Student: What surface does this antibody Fv cover on its target, a putative acyltransferase from Pseudomonadota?

Target: MVWSPAKPAPETYLQKAQDRIIFVAEDDSGQIIGYGDLELNGHIDHLYTHPDWVGTGVGTAVYQALEAAARKKGMVLLFVEASESARYLFERQGFHIDNRNDFSINNVPIHNYRMSKQLA

Starting design: VH: EVQLVQSGAEVKKPGESLKISCKGSGYGSSFLVAGWVRQMPGKGLEWMGDIIIPLNHAYYSEKFKVQVTISADKSISTAYLQWSSLKASDTAMYYCARWLFGDDHYYAYWGQGTLVTVSS VL: DIVMTQTPLSLSVTPGQPASISCRSSQSVVAKNGITLLHWYLQKPGQSPQLLIYEASNRFEGVPDRFSGSGSGTDFTLKISRVEAEDVGVYYCMQAVKVPFTFGQGTKVEIK

The predicted pose of the binder on its target:
């Protein structure tokens, strides 16, 4: 499979009031296969890879585009709430676990990890 | 606390339209991806499709692609499953389910189900 | 589509005895980075499915340690070391390496 490098999302995907940076990756037919967004305070809200593209470098490329945009904007810290699975991606990118968050969804207990990376 | 709540049971006749919903609410994690899973009476689980809520972008099982529409409204954190013309064979329990983080690719959380009954 | 085949389809277990459920996929469910995208769910009578095991061997939050998952490539096993009454229900494996996601047929576990 062939795919394009991560690029800024088309304007049609943006919500005016959110003030965030969005990148997508596409396959050679233009199908979205990766998505990530970054709030202007350094918060990575979403990072998504299409199932067929897991382990192909798409997730990493989207993340790296977000980091590059963060550095260009002069951000000094990135942070995320990562699942157990996603933790490995962020650890490889130089994030450290700051704390564990515990909560529940529909009375099912869950956790994630607040992770951060200094950019300066 | 975070909740994943589906719309209530439906009794419909063949040929009628229907739109059922799955709303994420609460604190702790963004509602990025919802999946729809069908369970016909006395049968197993069938994946119907996933949607990336912020993009309103859906991926379908080919079996369901022409039978239903999967859509989302990010502003109210809601995913939808919709039929333009119900058939008796659409009688089933419909679950929505979600991932904790955008590239987990496992359904950690499930709504309570929406029973759809289609009969004359 | 990747076909997921569970055996047995039905299992009747004396309380306190072990149970083992097999799941075989028609293709590898291992992503290119080595992550196995094979998950196990339990649907108790009258309830929504709940996640037990993700990525072949990881117990989800709150899942008792009597549940374990193992396997590689195309052959996977869910084990319950000592079956309890609350373990009754239908167990499903699911692959998430390729769209469309597919479930096994389910294994109904009952107490003798």
């Amino acid at each position: 499979m062939v795919w394009s490098p991560a690029k800024p999302a088309p304007e049609t995907y943006l919500q005016k009031a959110q003030d965030r940076i969005i990148f997508v990756a596409e396959d050679d037919s233009g199908q979205i296969i990766g998505y990530g967004d970054l709030e202007l305070n350094g918060h990575i809200d979403h990072l998504y890879t299409h199932p067929d593209w897991v382990g192909t470098g798409v997730g990493t490329a989207v993340y790296q585009a977000l980091e590059a945009a963060a550095r260009k904007k002069g951000m000094v810290l990135l942070f995320v709430e990562a699942s157990e699975s996603a933790r490995y991606l962020f650890e490889r990118q130089g994030f450290h676990i700051d704390n564990r968050n515990d909560f529940s969804i529909n009375n099912v207990p869950i956790h994630n990890y607040r992770m951060s990376k200094q950019l300066a | 606390e975070v909740q994943l709540v589906q719309s209530g049971a439906e009794v419909k006749k063949p040929g009628e339209s229907l739109k059922i919903s799955c709303k994420g609410s609460g604190y702790g994690s963004s509602f990025l991806v919802a999946g729809w899973v069908r369970q016909m009476p006395g049968k197993g689980l069938e994946w119907m499709g996933d949607i990336i809520i912020p993009l309103n972008h859906a991926y379908y099982s080919e079996k369901f692609k022409v039978q239903v529409t999967i859509s989302a409204d990010k502003s109210i954190s809601t995913a939808y499953l919709q039929w333009s013309s119900l058939k008796a064979s659409d009688t089933a329990m419909y679950y929505c389910a979600r991932w904790l983080f955008g590239d987990d690719h496992y359904y950690a959380y499930w709504g309570q189900g929406t029973l759809v009954t289609v009969s004359s | 589509d990747i076909v997921m085949t569970q055996t047995p389809l039905s299992l009747s277990v004396t309380p306190g005895q072990p149970a083992s459920i097999s799941c075989r996929s028609s293709q590898s469910v291992v992503a290119k980075n080595g992550i196995t995208l094979l998950h196990w769910y339990l649907q108790k009578p009258g309830q929504s499915p709940q996640l037990l095991i993700y990525e072949a061997s990881n117990r989800f939050e709150g899942v008792p340690d009597r549940f374990s998952g193992s396997g590689s490539g195309t052959d996977f096993t869910l084990k319950i070391s000592r079956v309890e009454a609350e373990d009754v229900g239908v167990y499903y494996c699911m692959q998430a390496v390729k769209v469309p996601f597919t479930f096994g047929q389910g294994t109904k576990v009952e107490i003798k």

Tutor: It covers several strands and the neighboring helices and loops. The heavy chain lies across the target's Tyr35, His46 and Tyr48, while the light chain meets the loop from His50 to Thr56. Structures and outcomes here are computational estimates, and none has been measured. Numbering is sequential along each chain, and residues without a chain label are the target's.

Student: What does light-chain E61L do in the first round?

Tutor: The glutamate forms a salt bridge with Arg100, hydrogen-bonds to His111 and touches Pro109 and Ile110, though it lies near the like-charged Asp102. The replacement is disfavored by the calculation. Leucine touches Pro109, Ile110 and His111, but losing the polar bonds probably outweighs any relief from repulsion.

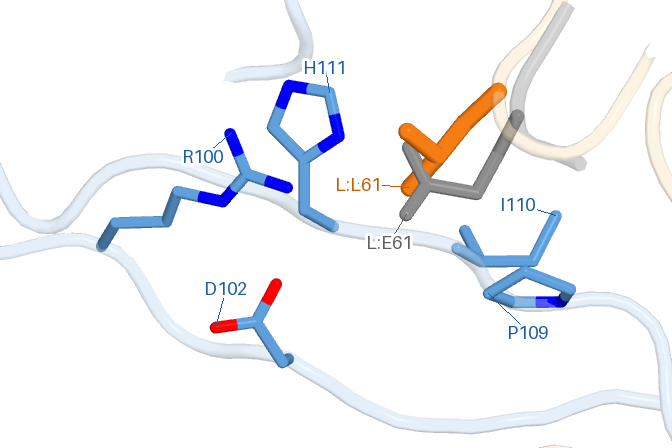
Light-chain E61L is shown with the old side chain gray, the new one orange, and target residues including Arg100 and His111 blue. These views use one predicted model apiece and draw its polar contacts as dashes; a bond that most other predictions lack is treated as absent in the text.

Student: And heavy-chain S30D with light-chain E55D?

Tutor: The serine hydrogen-bonds to Asp45, the glutamate to Ser85. The predicted effect is neutral, so the starting design remains the running best. Heavy-chain Asp30 puts a negative charge beside Asp45, and the shorter light-chain Asp55 hardly reaches Ser85. New contacts elsewhere, with Tyr48, Thr49 and Ile105, may compensate.

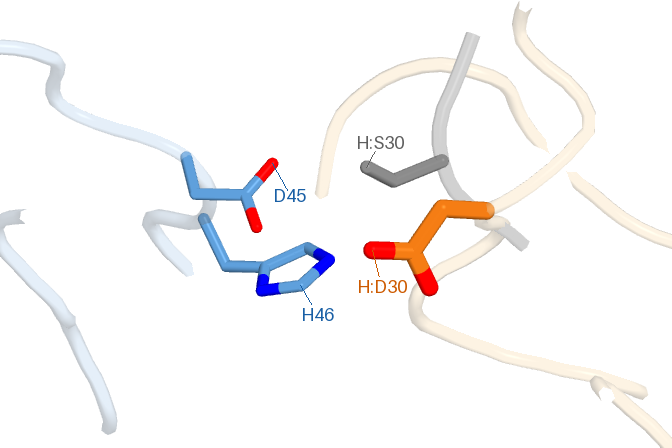
Heavy-chain S30D appears beside target Asp45 and His46.

Student: What about heavy-chain F101T?

Tutor: This CDR-H3 phenylalanine rests in a hydrophobic patch of Leu47, Val80, Ala86 and Phe90. The modelled interaction is about unchanged, and the replacement is not kept. Threonine leaves the patch and only grazes Ser83, but its loop neighbors gain hydrogen bonds to Thr49 and Ser85, possibly offsetting the loss.

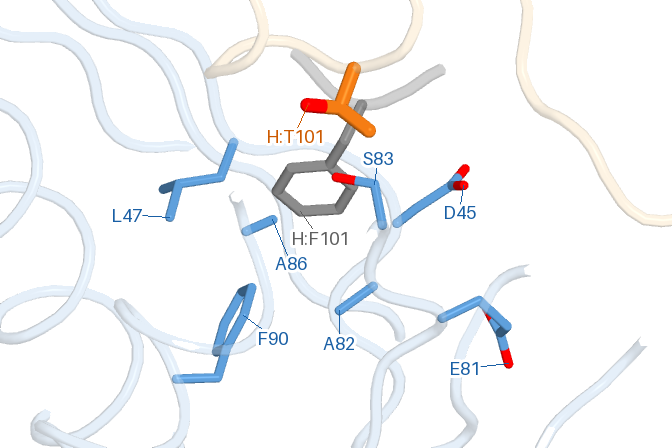
Heavy-chain F101T is drawn with target Leu47, Ser83, Ala86 and Phe90.

Student: How do heavy-chain H105W and light-chain K32Y fare?

Tutor: The histidine hydrogen-bonds to the Thr49 backbone and touches Pro51, while the lysine lies against Gly55 and Thr56. The pair brings a large predicted loss. The antibody can no longer be placed reliably, so there are no new contacts to interpret, and neither replacement can be singled out.

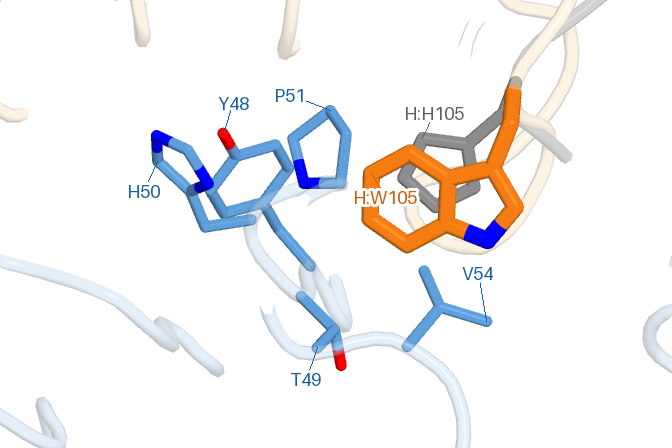
Heavy-chain H105W appears with target Thr49, Pro51 and Val54.

Student: And light-chain N33D?

Tutor: This CDR-L1 asparagine touches Gly55. The calculation shows no real preference, so it stays. Aspartate makes the same contact, probably because its size and shape are so similar.

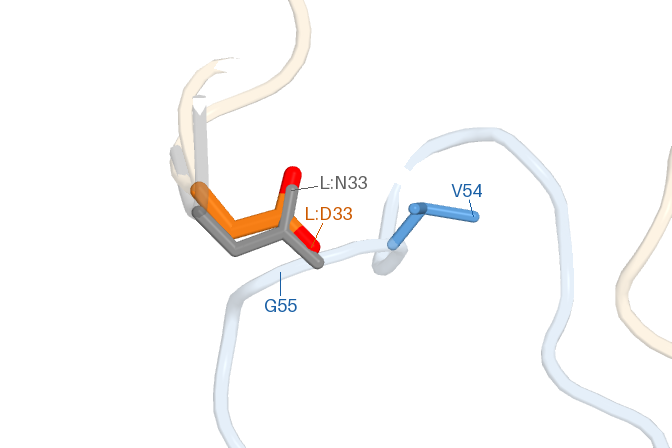
Light-chain N33D is shown beside target Val54 and Gly55.

Student: What happens with heavy-chain L55F and light-chain V97R?

Tutor: The CDR-H2 leucine nestles against Tyr13, Ile32 and Tyr35, and the CDR-L3 valine just brushes Pro51 and Asp52. The modelled interaction gets stronger, and both replacements enter the running best. Phenylalanine keeps those hydrophobic partners and adds Val24, while arginine remains at the fringe. The added contact may help, but this round cannot divide the credit.

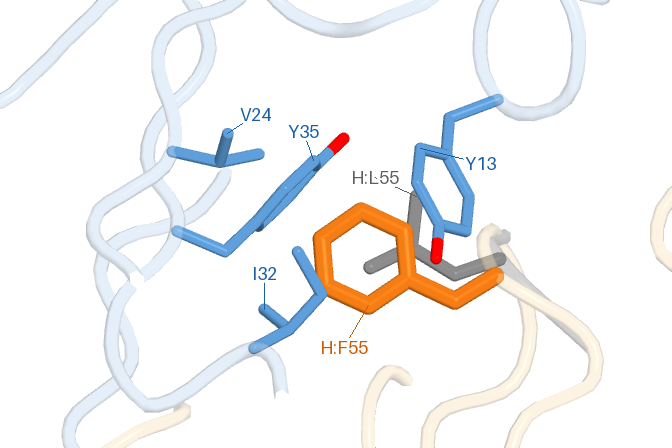
Heavy-chain L55F is drawn among target Tyr13, Val24, Ile32 and Tyr35.

Student: What about heavy-chain F101H?

Tutor: The phenylalanine still meets Leu47, Val80, Ala86 and Phe90. The predicted effect is negative. Histidine retains only Ala86 and Phe90. Perhaps a polar ring left against this greasy patch carries a cost that threonine avoids by withdrawing.

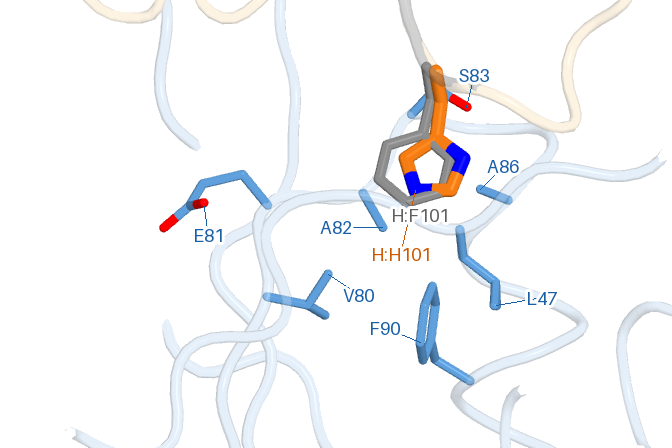
Heavy-chain F101H appears with target Leu47, Val80, Ala86 and Phe90.

Student: And heavy-chain Y59W together with heavy-chain G102W?

Tutor: The tyrosine hydrogen-bonds to the Ile32 backbone and touches His50, and the glycine skims Leu47, Tyr48 and Thr49. The pair is strongly disfavored by the calculation. Heavy-chain Trp59 trades the Ile32 bond for one to His50 and touches Tyr48. Heavy-chain Trp102 reaches His46, Leu47, Ala86 and Phe90, while the heavy chain's N-terminal segment loses backbone bonds to Ser104 and Asn106, despite forming another to Asn106. The added bulk may shift the antibody.

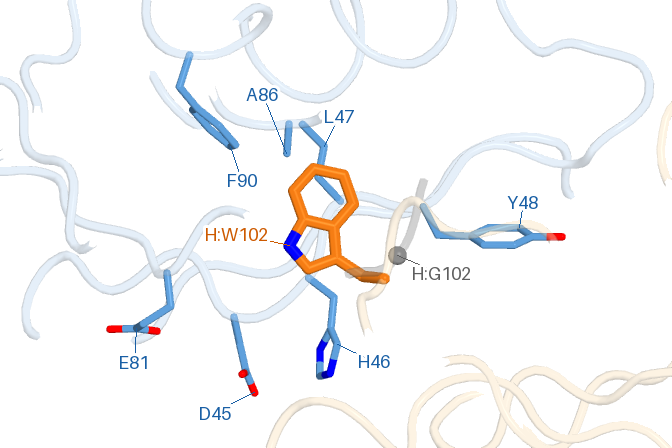
Heavy-chain G102W is shown with target His46, Leu47, Ala86 and Phe90.

Student: What do heavy-chain P54T and Y59H do?

Tutor: The proline leans on Tyr35, and the tyrosine holds the Ile32 backbone and His50. There is neither a predicted gain nor a loss, and the running best stands. Threonine makes only glancing contact with Tyr35 and His46, and histidine keeps just His50. A new hydrogen bond from light-chain Arg97 to the Pro51 backbone may balance this.

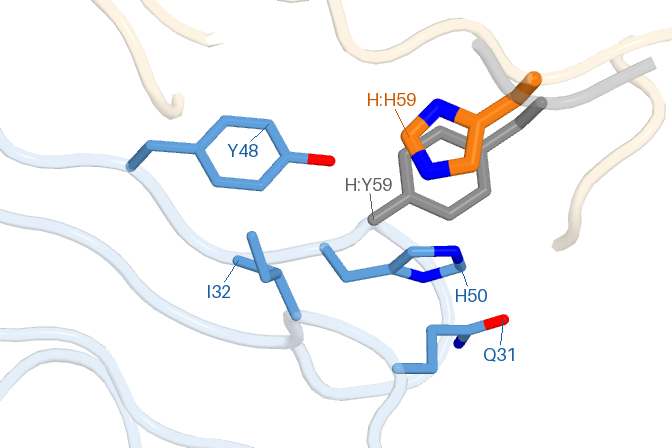
Heavy-chain Y59H is drawn with target Gln31, Ile32, Tyr48 and His50.

Student: And heavy-chain G102W alone?

Tutor: Again the glycine lies lightly along Leu47 to Thr49. The modelled interaction gets much weaker. Tryptophan meets His46, Leu47, Ala86 and Phe90 as before, and the same backbone bonds to Ser104 and Asn106 disappear. This replacement is damaging by itself, probably because the loop needs a small residue here to seat properly. More local contact need not improve the whole interface.

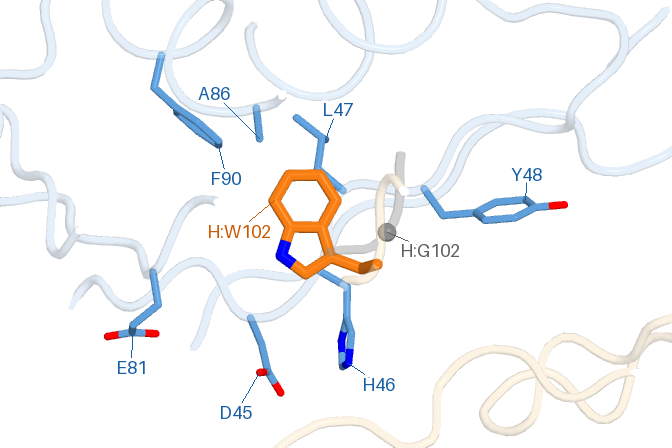
Heavy-chain G102W appears among target His46, Leu47, Tyr48 and Phe90.

Student: How about light-chain A31F and R97Y?

Tutor: The alanine touches Val54, and the arginine grazes Pro51 and Asp52. The predicted effect is strongly negative. Neither ring finds a new partner, while light-chain Asn33 loses Gly55 and light-chain Leu37 loses Val54. One or both rings may push the light chain off this target loop.

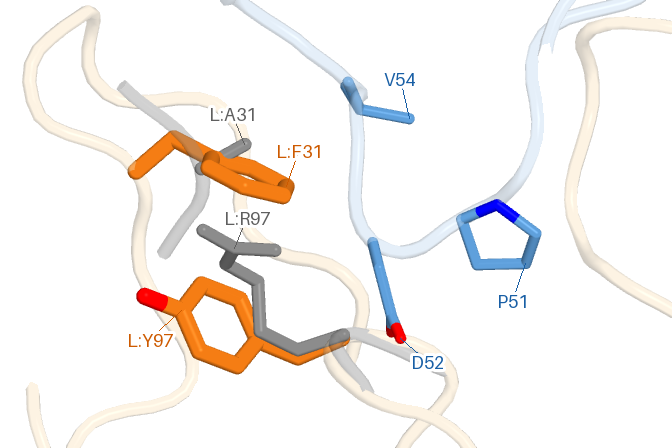
Light-chain A31F and R97Y are shown with target Pro51, Asp52 and Val54.

Student: What comes of heavy-chain L32F and F55L?

Tutor: The CDR-H1 leucine contacts Tyr35, His46 and Tyr48, and the phenylalanine contacts Tyr13, Val24, Ile32 and Tyr35. The pair is favored by the calculation and joins the running best. Heavy-chain Phe32 keeps the same partners, the restored heavy-chain Leu55 gives up Val24, and His46 gains backbone hydrogen bonds with heavy-chain Ser30 and Gly102. A ring plausibly suits that aromatic cluster, although its effect is not isolated.

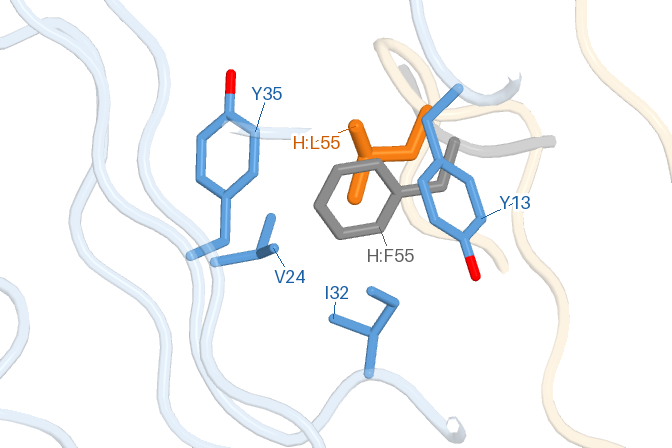
Heavy-chain F55L is drawn with target Tyr13, Val24, Ile32 and Tyr35.

Student: And heavy-chain Y27G with heavy-chain Y59W?

Tutor: The first tyrosine rests against the target's Phe103. The second touches Gln31, Tyr48 and His50 and bonds to the Ile32 backbone. The result is a large predicted loss. Glycine has no lasting contact, tryptophan keeps only Tyr48 and His50, and heavy-chain Phe101 slips off His46, Leu47 and Val80. Either replacement could be responsible, since neither is tried alone.

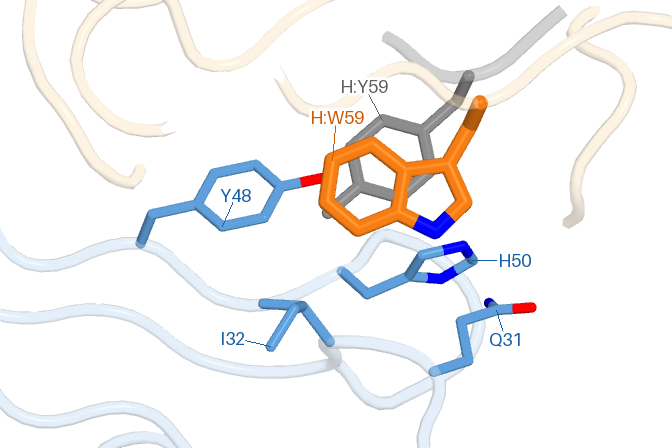
Heavy-chain Y59W appears beside target Gln31, Ile32, Tyr48 and His50.

Student: What does light-chain N33F do?

Tutor: The asparagine sits against Gly55. The calculation strongly disfavors the replacement. Phenylalanine contacts Arg92 instead, and light-chain Lys32 loses Thr56. Since aspartate is tolerated, this spot probably needs something small and polar.

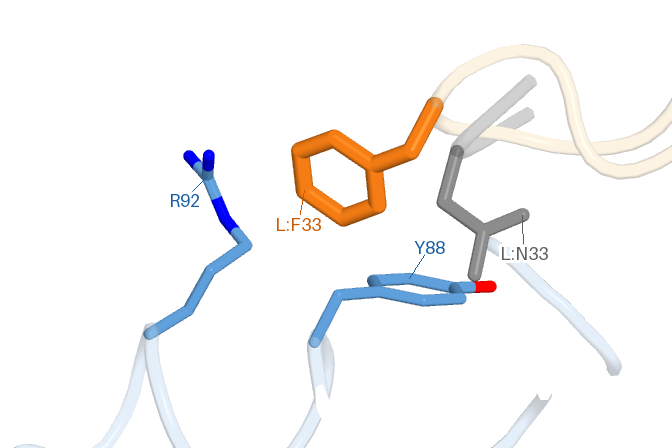
Light-chain N33F is shown near target Tyr88 and Arg92, with the old binder laid onto the new pose.

Student: And light-chain V99Y?

Tutor: This CDR-L3 valine touches His50 and Pro51 and makes a backbone hydrogen bond to Asp52. There is a predicted gain, and the replacement is carried forward. Tyrosine keeps the same partners, while heavy-chain Val33 regains Tyr48 and heavy-chain Phe101 reaches Glu81. The ring may cover His50 and Pro51 more fully, but the contacts do not settle the reason.

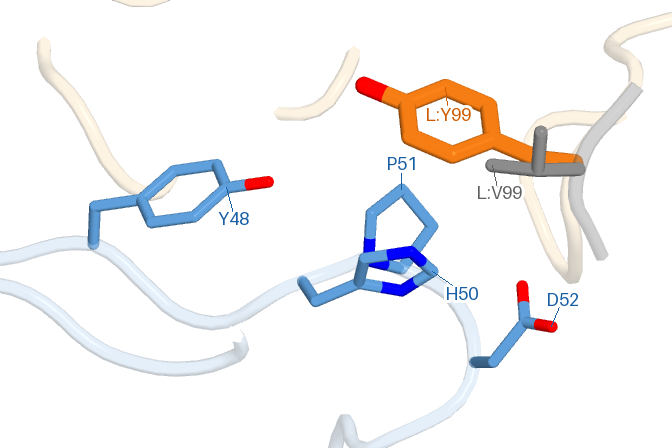
Light-chain V99Y is drawn with target Tyr48, His50, Pro51 and Asp52.

Student: Which design is best overall?

Tutor: It carries heavy-chain L32F with light-chain V97R and V99Y. Its modelled interaction is much stronger than the starting design's, and its interface is predicted with confidence.

Final design: VH: EVQLVQSGAEVKKPGESLKISCKGSGYGSSFFVAGWVRQMPGKGLEWMGDIIIPLNHAYYSEKFKVQVTISADKSISTAYLQWSSLKASDTAMYYCARWLFGDDHYYAYWGQGTLVTVSS VL: DIVMTQTPLSLSVTPGQPASISCRSSQSVVAKNGITLLHWYLQKPGQSPQLLIYEASNRFEGVPDRFSGSGSGTDFTLKISRVEAEDVGVYYCMQARKYPFTFGQGTKVEIK

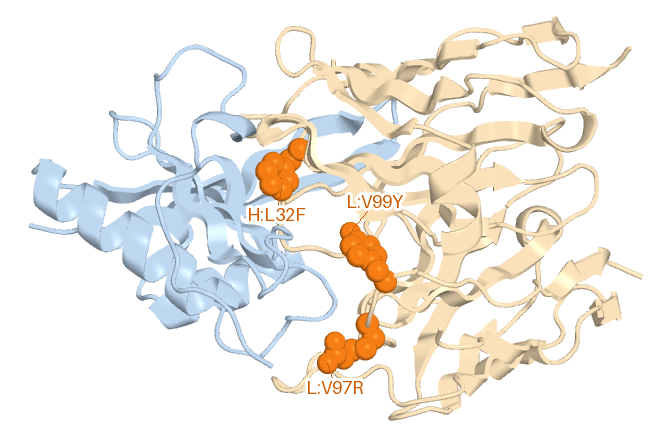
The final complex shows the target pale blue, the binder pale orange, and side chains that differ from the start as orange spheres.

Student: So what does this target want from a binder?

Tutor: The predictions favor rings against the target's own rings: tyrosine at light-chain 99 over His50 and Pro51, and phenylalanine at heavy-chain 32 among Tyr35, His46 and Tyr48. The latter, like light-chain Arg97, is supported only as part of a pair. Leucine or phenylalanine serves at heavy-chain 55, beside Tyr13 and Ile32. Heavy-chain Phe101 covers the patch around Phe90, where threonine is tolerated but histidine is disfavored. Light-chain Glu61 is worth keeping for its bonds to Arg100 and His111.

The predictions also favor staying compact at heavy-chain Gly102 and light-chain Asn33, where large aromatics cost heavily. Paired rounds suggest, less certainly, keeping heavy-chain Tyr27 and avoiding bigger rings at heavy-chain 59 and 105 or new ones at light-chain 31, 32 and 97.